Mutating a minibinder against a Synechococcus alpha/beta hydrolase

The target is an alpha/beta hydrolase from an unclassified Synechococcus, possibly just one domain of it.

Target sequence: MTPAFGGTVERLQLDLAGHRLGIMLERSGPRTAPLWLLLPALSTVSSRSEWKPLAEAVGDQRQLASLDWPGFGDSDRPAIGYDASLLRSALRAVLSYLHTIHPGRHNGSAGCGSWSPHR

Starting binder: MLKLKRKNYKIRVIFELLLNEKSNKIKIYIIIGGKISIEIVLEVSEEEAIEYFGEIIEEYKKFLQ

Modelled complex:
Amino acid sequence: MTPAFGGTVERLQLDLAGHRLGIMLERSGPRTAPLWLLLPALSTVSSRSEWKPLAEAVGDQRQLASLDWPGFGDSDRPAIGYDASLLRSALRAVLSYLHTIHPGRHNGSAGCGSWSPHR
Amino acid sequence: MLKLKRKNYKIRVIFELLLNEKSNKIKIYIIIGGKISIEIVLEVSEEEAIEYFGEIIEEYKKFLQ
Repeated sequence: MTPAFGGTVERLQLDLAGHRLGIMLERSGPRTAPLWLLLPALSTVSSRSEWKPLAEAVGDQRQLASLDWPGFGDSDRPAIGYDASLLRSALRAVLSYLHTIHPGRHNGSAGCGSWSPHR
Repeated sequence: MLKLKRKNYKIRVIFELLLNEKSNKIKIYIIIGGKISIEIVLEVSEEEAIEYFGEIIEEYKKFLQ
């Protein structure tokens, strides 16, 4: 998948409102900078690409993450109801994911390869 | 077709995650129109941020009607 703002793209498989959906997430910027989760506007044409000008303006001053909402952009578009409950589920799932990959809470987890120092 | 001075302004939201300490707080930045100078900064828990995002969606729907 082509990055919208020059980042690394991932397709997350998430359980959202009773559905298993693939949700696109793009991340960029230095891991030591403050992390901004950029939420696309809720309009008829919505995608993480709307954040490209901001990403260019901030450069390396922020770590950026942005998703495509379910039903938009490169994310799955199942024939289901799209409402605030679904969007909150997507938001909660992405936030949870960001916590699992952030290295700052774990002792010496730089590089993301050393999860278990225990024998 | 889309003009910033029309009544079809957009609300964009940024969550700044404060992940590096014992706090799981989020700063919420709300951008109205095209300007990044309009900023509402709240430091809340993640659950409160998710709930507040829902309130923004509901207010946006009311504003369109």

All structures and binding changes described here are computational predictions, not measurements.

1. The first mutant was L17E/G54K. Binder Leu17, on the first strand, had packed against target Leu35, Leu95 and Leu98, while helical Gly54 grazed target Arg88. It underperformed the starting parent in silico, and the pose shifted. Glu17 kept the backbone hydrogen bond to Leu35 but left the leucines for a salt bridge with target Arg105, and Lys54 sat near Arg88. Lost hydrophobic packing and charge repulsion could both have contributed.

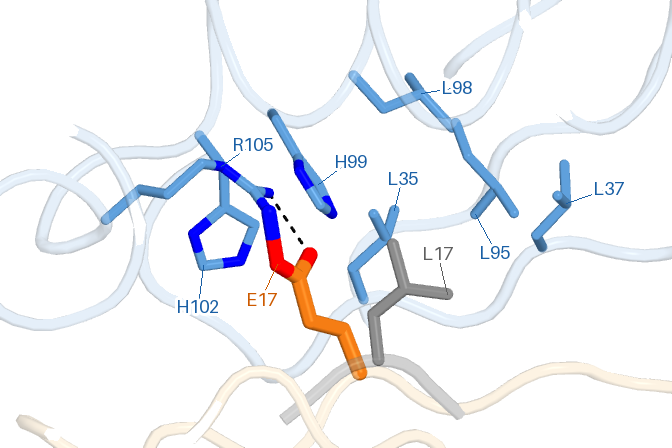
L17E near target Leu35, Leu95, Leu98 and Arg105, with the old side chain gray, the new one orange and target residues blue. Here and below, any dashes link polar atoms that lie close in one sampled model; only those that persist from model to model count as bonds in the text.

2. E47W/E51Q replaced two helix glutamates that formed salt bridges with target Arg92 and Arg88, respectively. In silico, the mutant roughly matched the parent. Trp47 lay against Arg92 and Gln51 only brushed Arg88, suggesting that these bridges were dispensable or that new packing compensated.

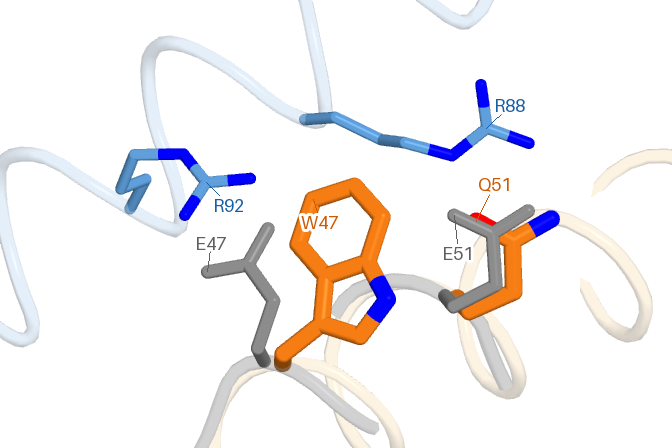
E47W/E51Q beside target Arg88 and Arg92.

3. In E16M/K22N, the binder gave up strand residue Glu16, which hydrogen-bonded to and rested on target Trp36, and Lys22, a loop residue without a steady partner. This pair underperformed computationally. Met16 touched target Trp36 and Leu38 but lacked the hydrogen bond. The pose moved, separating binder Phe15 from target Leu95 and binder Leu17 from target Leu98, which plausibly explains the decline.

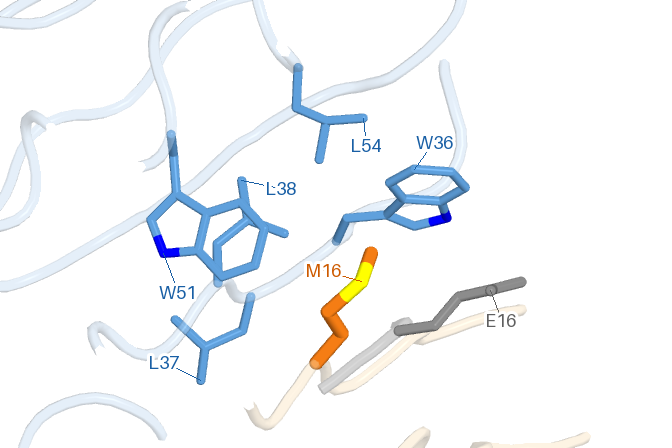
E16M near target Trp36 and Leu38, with the old binder laid onto the new pose.

4. K22N/N24I combined the same loop mutation with one on the second strand, where Asn24 skimmed target His99. The predicted performance was essentially unchanged. Ile24 packed on His99 as binder Glu46 lost its hold there, perhaps an even trade. Since K22N was tolerated here, E16M was the likelier liability in the previous mutant.

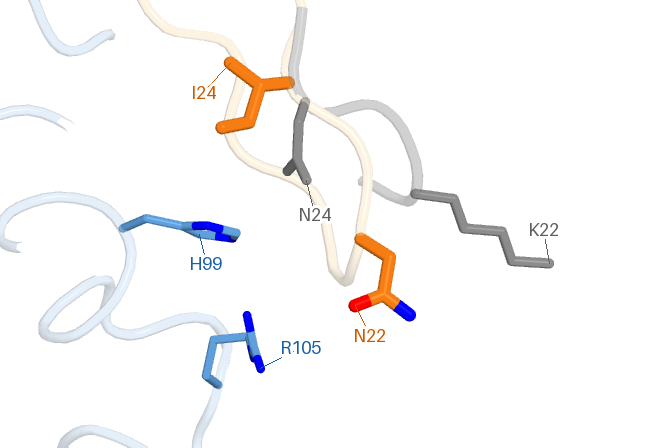
N24I and K22N near target His99 and Arg105.

5. Next came I14F/E21K/E47N/E55D. Binder Ile14 had nestled against target Trp36, Leu38 and Trp51, and Glu47 had paired with target Arg92; Glu55 grazed target Arg88, and Glu21 had no steady contact. The model put this mutant about level with the parent. Phe14 retained Trp36 and Leu38 but not Trp51, while Asp55 bridged to Arg88. Asn47 scarcely reached Arg92, again suggesting that salt bridge was optional.

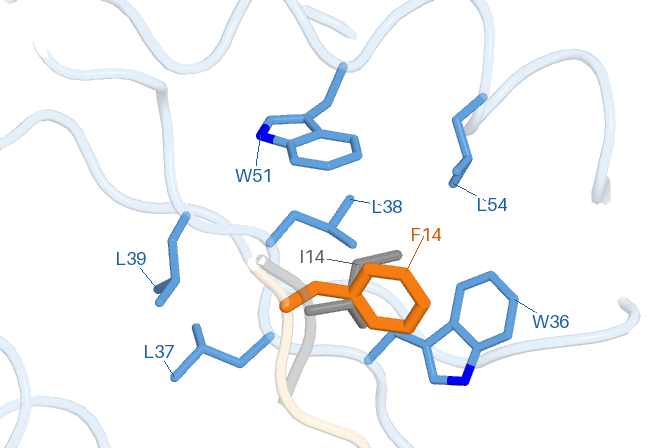
I14F among target Trp36, Leu38 and Trp51.

6. L19I/E21P/N24I/K61L altered loop residue Leu19, which lay on target His99 and His102, along with the lightly engaged Asn24 and the unpartnered Glu21 and Lys61. It outperformed in silico and became the parent. Ile19 moved to target Gly104, Leu61 packed on target Asp83, and Ile24 brushed target Leu95. Binder Arg12 gained a hydrogen bond to the backbone of target Glu50, and binder Glu58 a salt bridge with target Arg88. Pro21 made no steady contact but may have stiffened the loop. No single mutation could be credited.

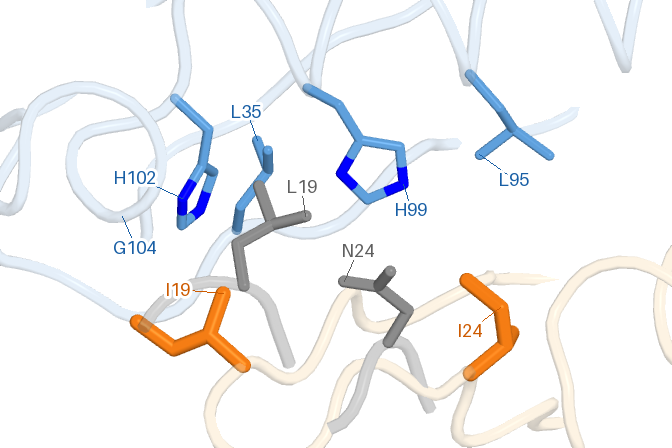
L19I and N24I near target Leu95, His99, His102 and Gly104.

7. I14N/L17M changed two hydrophobic strand residues, Ile14 at the target's Trp36, Leu38 and Trp51, and Leu17 at its Leu35, Leu95 and Leu98. The mutant underperformed badly in silico. In a shifted pose, Asn14 made only glancing contacts and Met17 kept just Leu35 of the three leucines. A small polar amide probably suited the greasy patch poorly, though Met17 may have shared the blame.

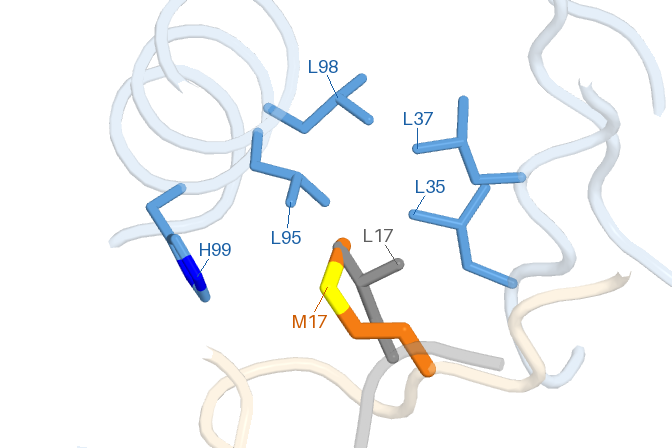
L17M beside target Leu35, Leu95 and Leu98.

8. The mutations V13Y/E16W/F53V/L64A involved both strand and helix. Val13 had paired its backbone with target Leu39, Glu16 had bonded to target Trp36, Phe53 had packed on target Leu39, Trp69 and Leu91, and Leu64 had grazed target Leu42. Computed performance fell far below the parent's. The pose changed, Tyr13 lost the backbone pairing, and Trp16 touched the target only lightly. Val53 kept Leu39 and Leu91, while Ala64 had no steady partner. The two bulky aromatics may have pried the strands apart.

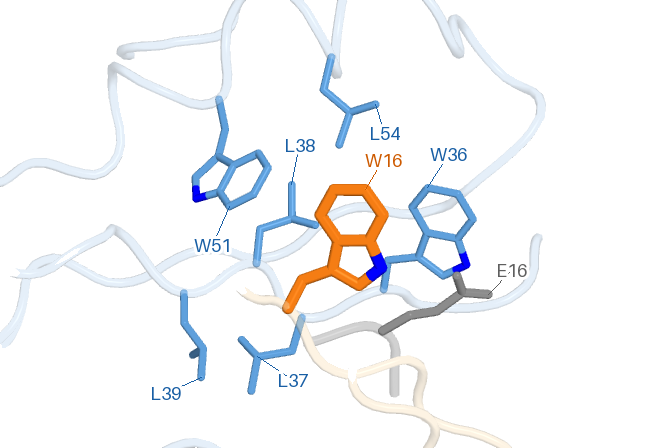
E16W near target Trp36, Leu37, Leu38 and Leu39, with the old binder laid onto the new pose.

9. E16D/E46D shortened two glutamates: Glu16 at target Trp36, and helical Glu46, which packed on target Leu95 and hydrogen-bonded to target His99. In silico it underperformed. Both aspartates kept their hydrogen bonds, although Asp46 packed on His99 instead of Leu95. Reach may have mattered, but the contacts offered no clear explanation.

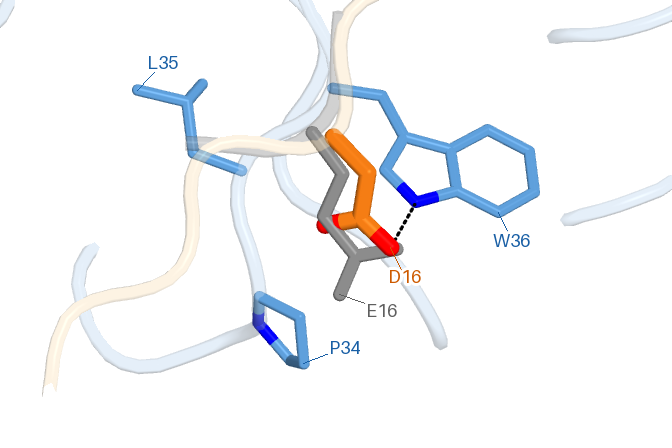
E16D beside target Pro34, Leu35 and Trp36.

10. R12L/F15K/K22A/F53L replaced Arg12, which engaged target Glu50 and Trp51, and Lys22, by now resting on target His99. It also replaced Phe15 and Phe53, which shared target Leu39 and Leu91. The mutant underperformed by a wide margin in silico, and the model could not place it reliably. Burying Lys15 among leucines was a plausible cause, as was losing the arginine's polar bonds.

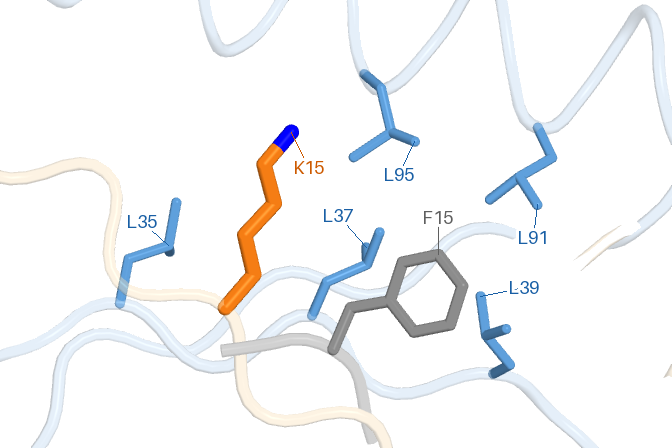
F15K with target Leu37, Leu39, Leu91 and Leu95.

11. Both mutations in E46Y/E58K lay on the helix, where Glu46 touched target Leu95 and His99, and Glu58 packed on target Ala84 and bridged to Arg88. The prediction showed severe underperformance. Tyr46 kept Leu95 but lost the His99 hydrogen bond, and Lys58 had no steady contact. The binder shifted, and its Arg12 let go of target Glu50. The tyrosine's bulk may have displaced the helix, though the charge reversal could also have contributed.

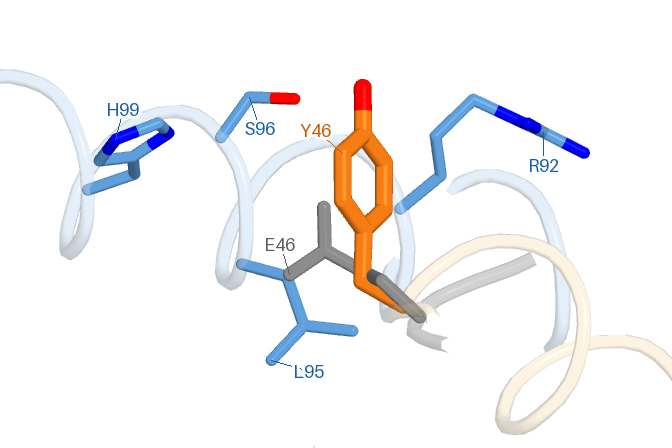
E46Y near target Arg92, Leu95, Ser96 and His99.

12. V13E/F15V/E47Y/G54Y changed Val13 and Phe15, whose backbones paired with target Leu39 and Leu37 and whose side chains lay on target leucines. On the helix, Glu47 had bridged to target Arg92, and Gly54 had skimmed target Ala84 and Arg88. This mutant greatly underperformed in silico, with no trustworthy pose. A charge at 13 and a smaller residue at 15 probably undermined the hydrophobic core, and Tyr54 may have lacked room.

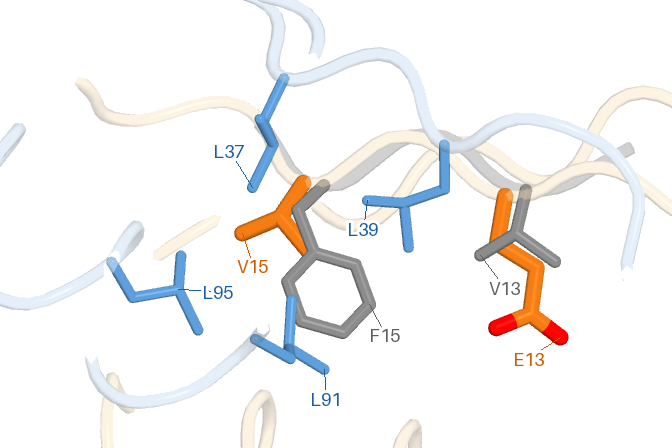
F15V and V13E with target Leu37, Leu39, Leu91 and Leu95.

13. F53V/E58K recombined two earlier mutations, removing the ring that touched target Leu39, Trp69 and Leu91 and the acid that paired with target Arg88. The combination outperformed in silico and was carried forward as the parent. Val53 held both leucines but lost Trp69, and Lys58 packed on target Ala84 despite the nearby positive Arg88. Binder Phe15 gained packing on target Leu37, and binder Leu18 on target Asn107. The smaller valine may have let the strand settle, but neither mutation was tested alone. Their companions in mutants 8 and 11 now looked the likelier culprits there.

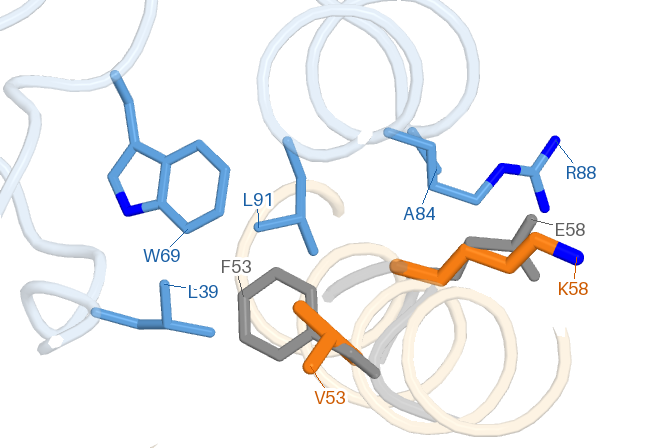
F53V/E58K near target Leu39, Trp69, Ala84, Arg88 and Leu91.

14. R12W/L18P altered both ends of the paired strand. Binder Arg12 had bridged to target Glu50, packed on Trp51 and hydrogen-bonded to the backbones of Glu50, Pro117 and Arg119; binder Leu18 had touched target Asn107. Relative to the new parent, it underperformed heavily in silico. Trp12 packed on target Ala41 and Trp51 without replacing that polar network. Pro18 lost contact and, lacking a backbone NH, may also have distorted the strand.

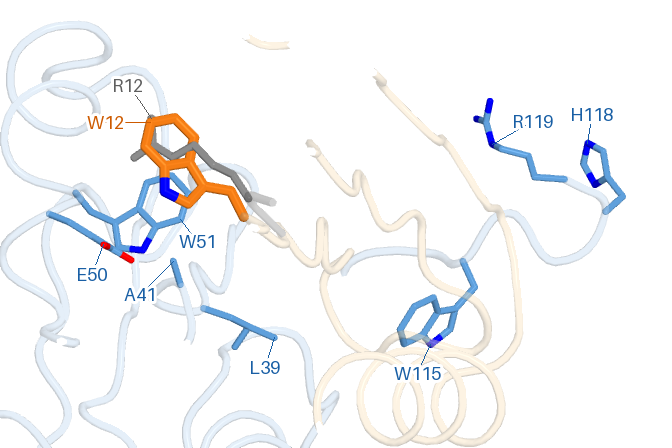
R12W among target Ala41, Glu50, Trp51 and Arg119.

15. With L18H/I50Y, the binder exchanged Leu18, at target Asn107, and helical Ile50, seated against target Arg88, Leu91, Arg92 and Leu95. A large drop in computed performance followed. His18 found no steady partner, and Tyr50 kept only Arg92 and Leu95 as the pose moved. The ring was probably too large for the isoleucine's niche, although its effect was not isolated.

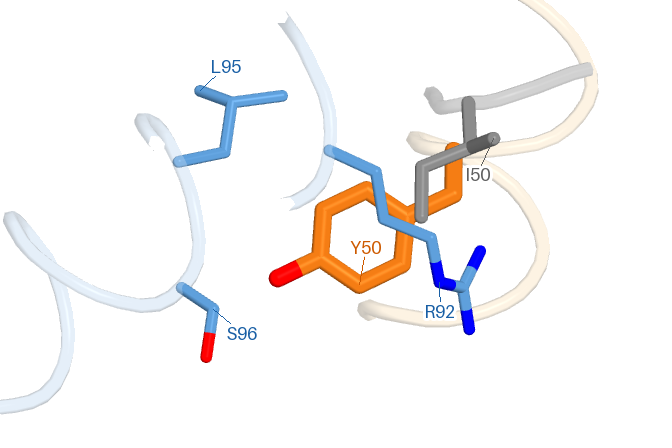
I50Y near target Arg92, Leu95 and Ser96, with the old binder laid onto the new pose.

16. L17F/K22S/I31F/E47P replaced Leu17 in the target's leucine cluster, Lys22 at target His99, Ile31 at target Pro117 and His118, and Glu47 at target Arg92. In silico, the mutant underperformed substantially. Phe17 reached target Leu37 but lost Leu98, and the other three made no steady contacts. Weaker packing at the target's C-terminal loop and a proline in the helix were both plausible causes.

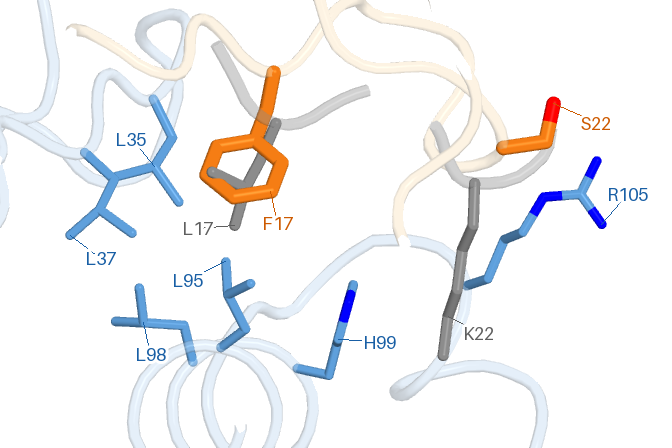
L17F and K22S near target Leu35, Leu37, Leu95, Leu98 and His99.

The best design was mutant 13, carrying L19I/E21P/N24I/F53V/E58K/K61L, and it far outperformed the starting binder in silico.

Final binder: MLKLKRKNYKIRVIFELLINPKSIKIKIYIIIGGKISIEIVLEVSEEEAIEYVGEIIKEYLKFLQ

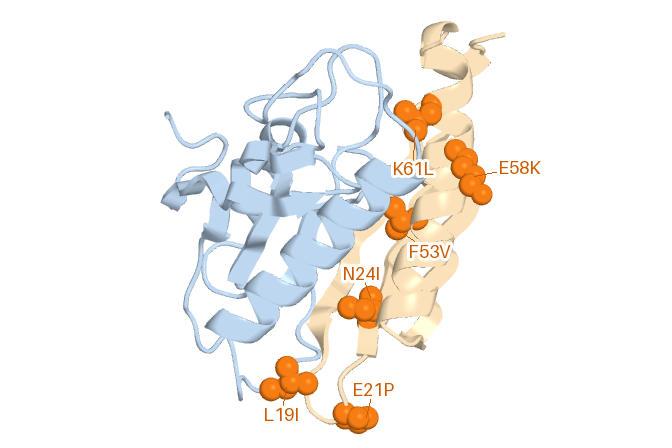
The final complex, with the target pale blue, the binder pale orange and side chains that differ from the start as orange spheres.

The predictions favor a binder strand whose Val13, Phe15 and Leu17 pair with the backbone of target Leu39, Leu37 and Leu35 while burying hydrophobic side chains among the target's leucines. On the strand's other face, they favor arginine at 12 for target Glu50 and the C-terminal loop, a hydrophobe at 14 for target Trp36 and Leu38, and glutamate at 16 for Trp36. Along the binder's helix, the preferred arrangement has Glu46 at target Leu95 and His99, compact aliphatic residues at 50, 53 and 57, and Leu61 against target Asp83. The helix's salt bridges to target Arg88 and Arg92 appear negotiable. Although most evidence comes from combined mutations, the predictions argue against charged or polar residues in the strand's hydrophobic positions, large aromatics at 13, 16, 46 or 50, and prolines within the paired strand or the helix.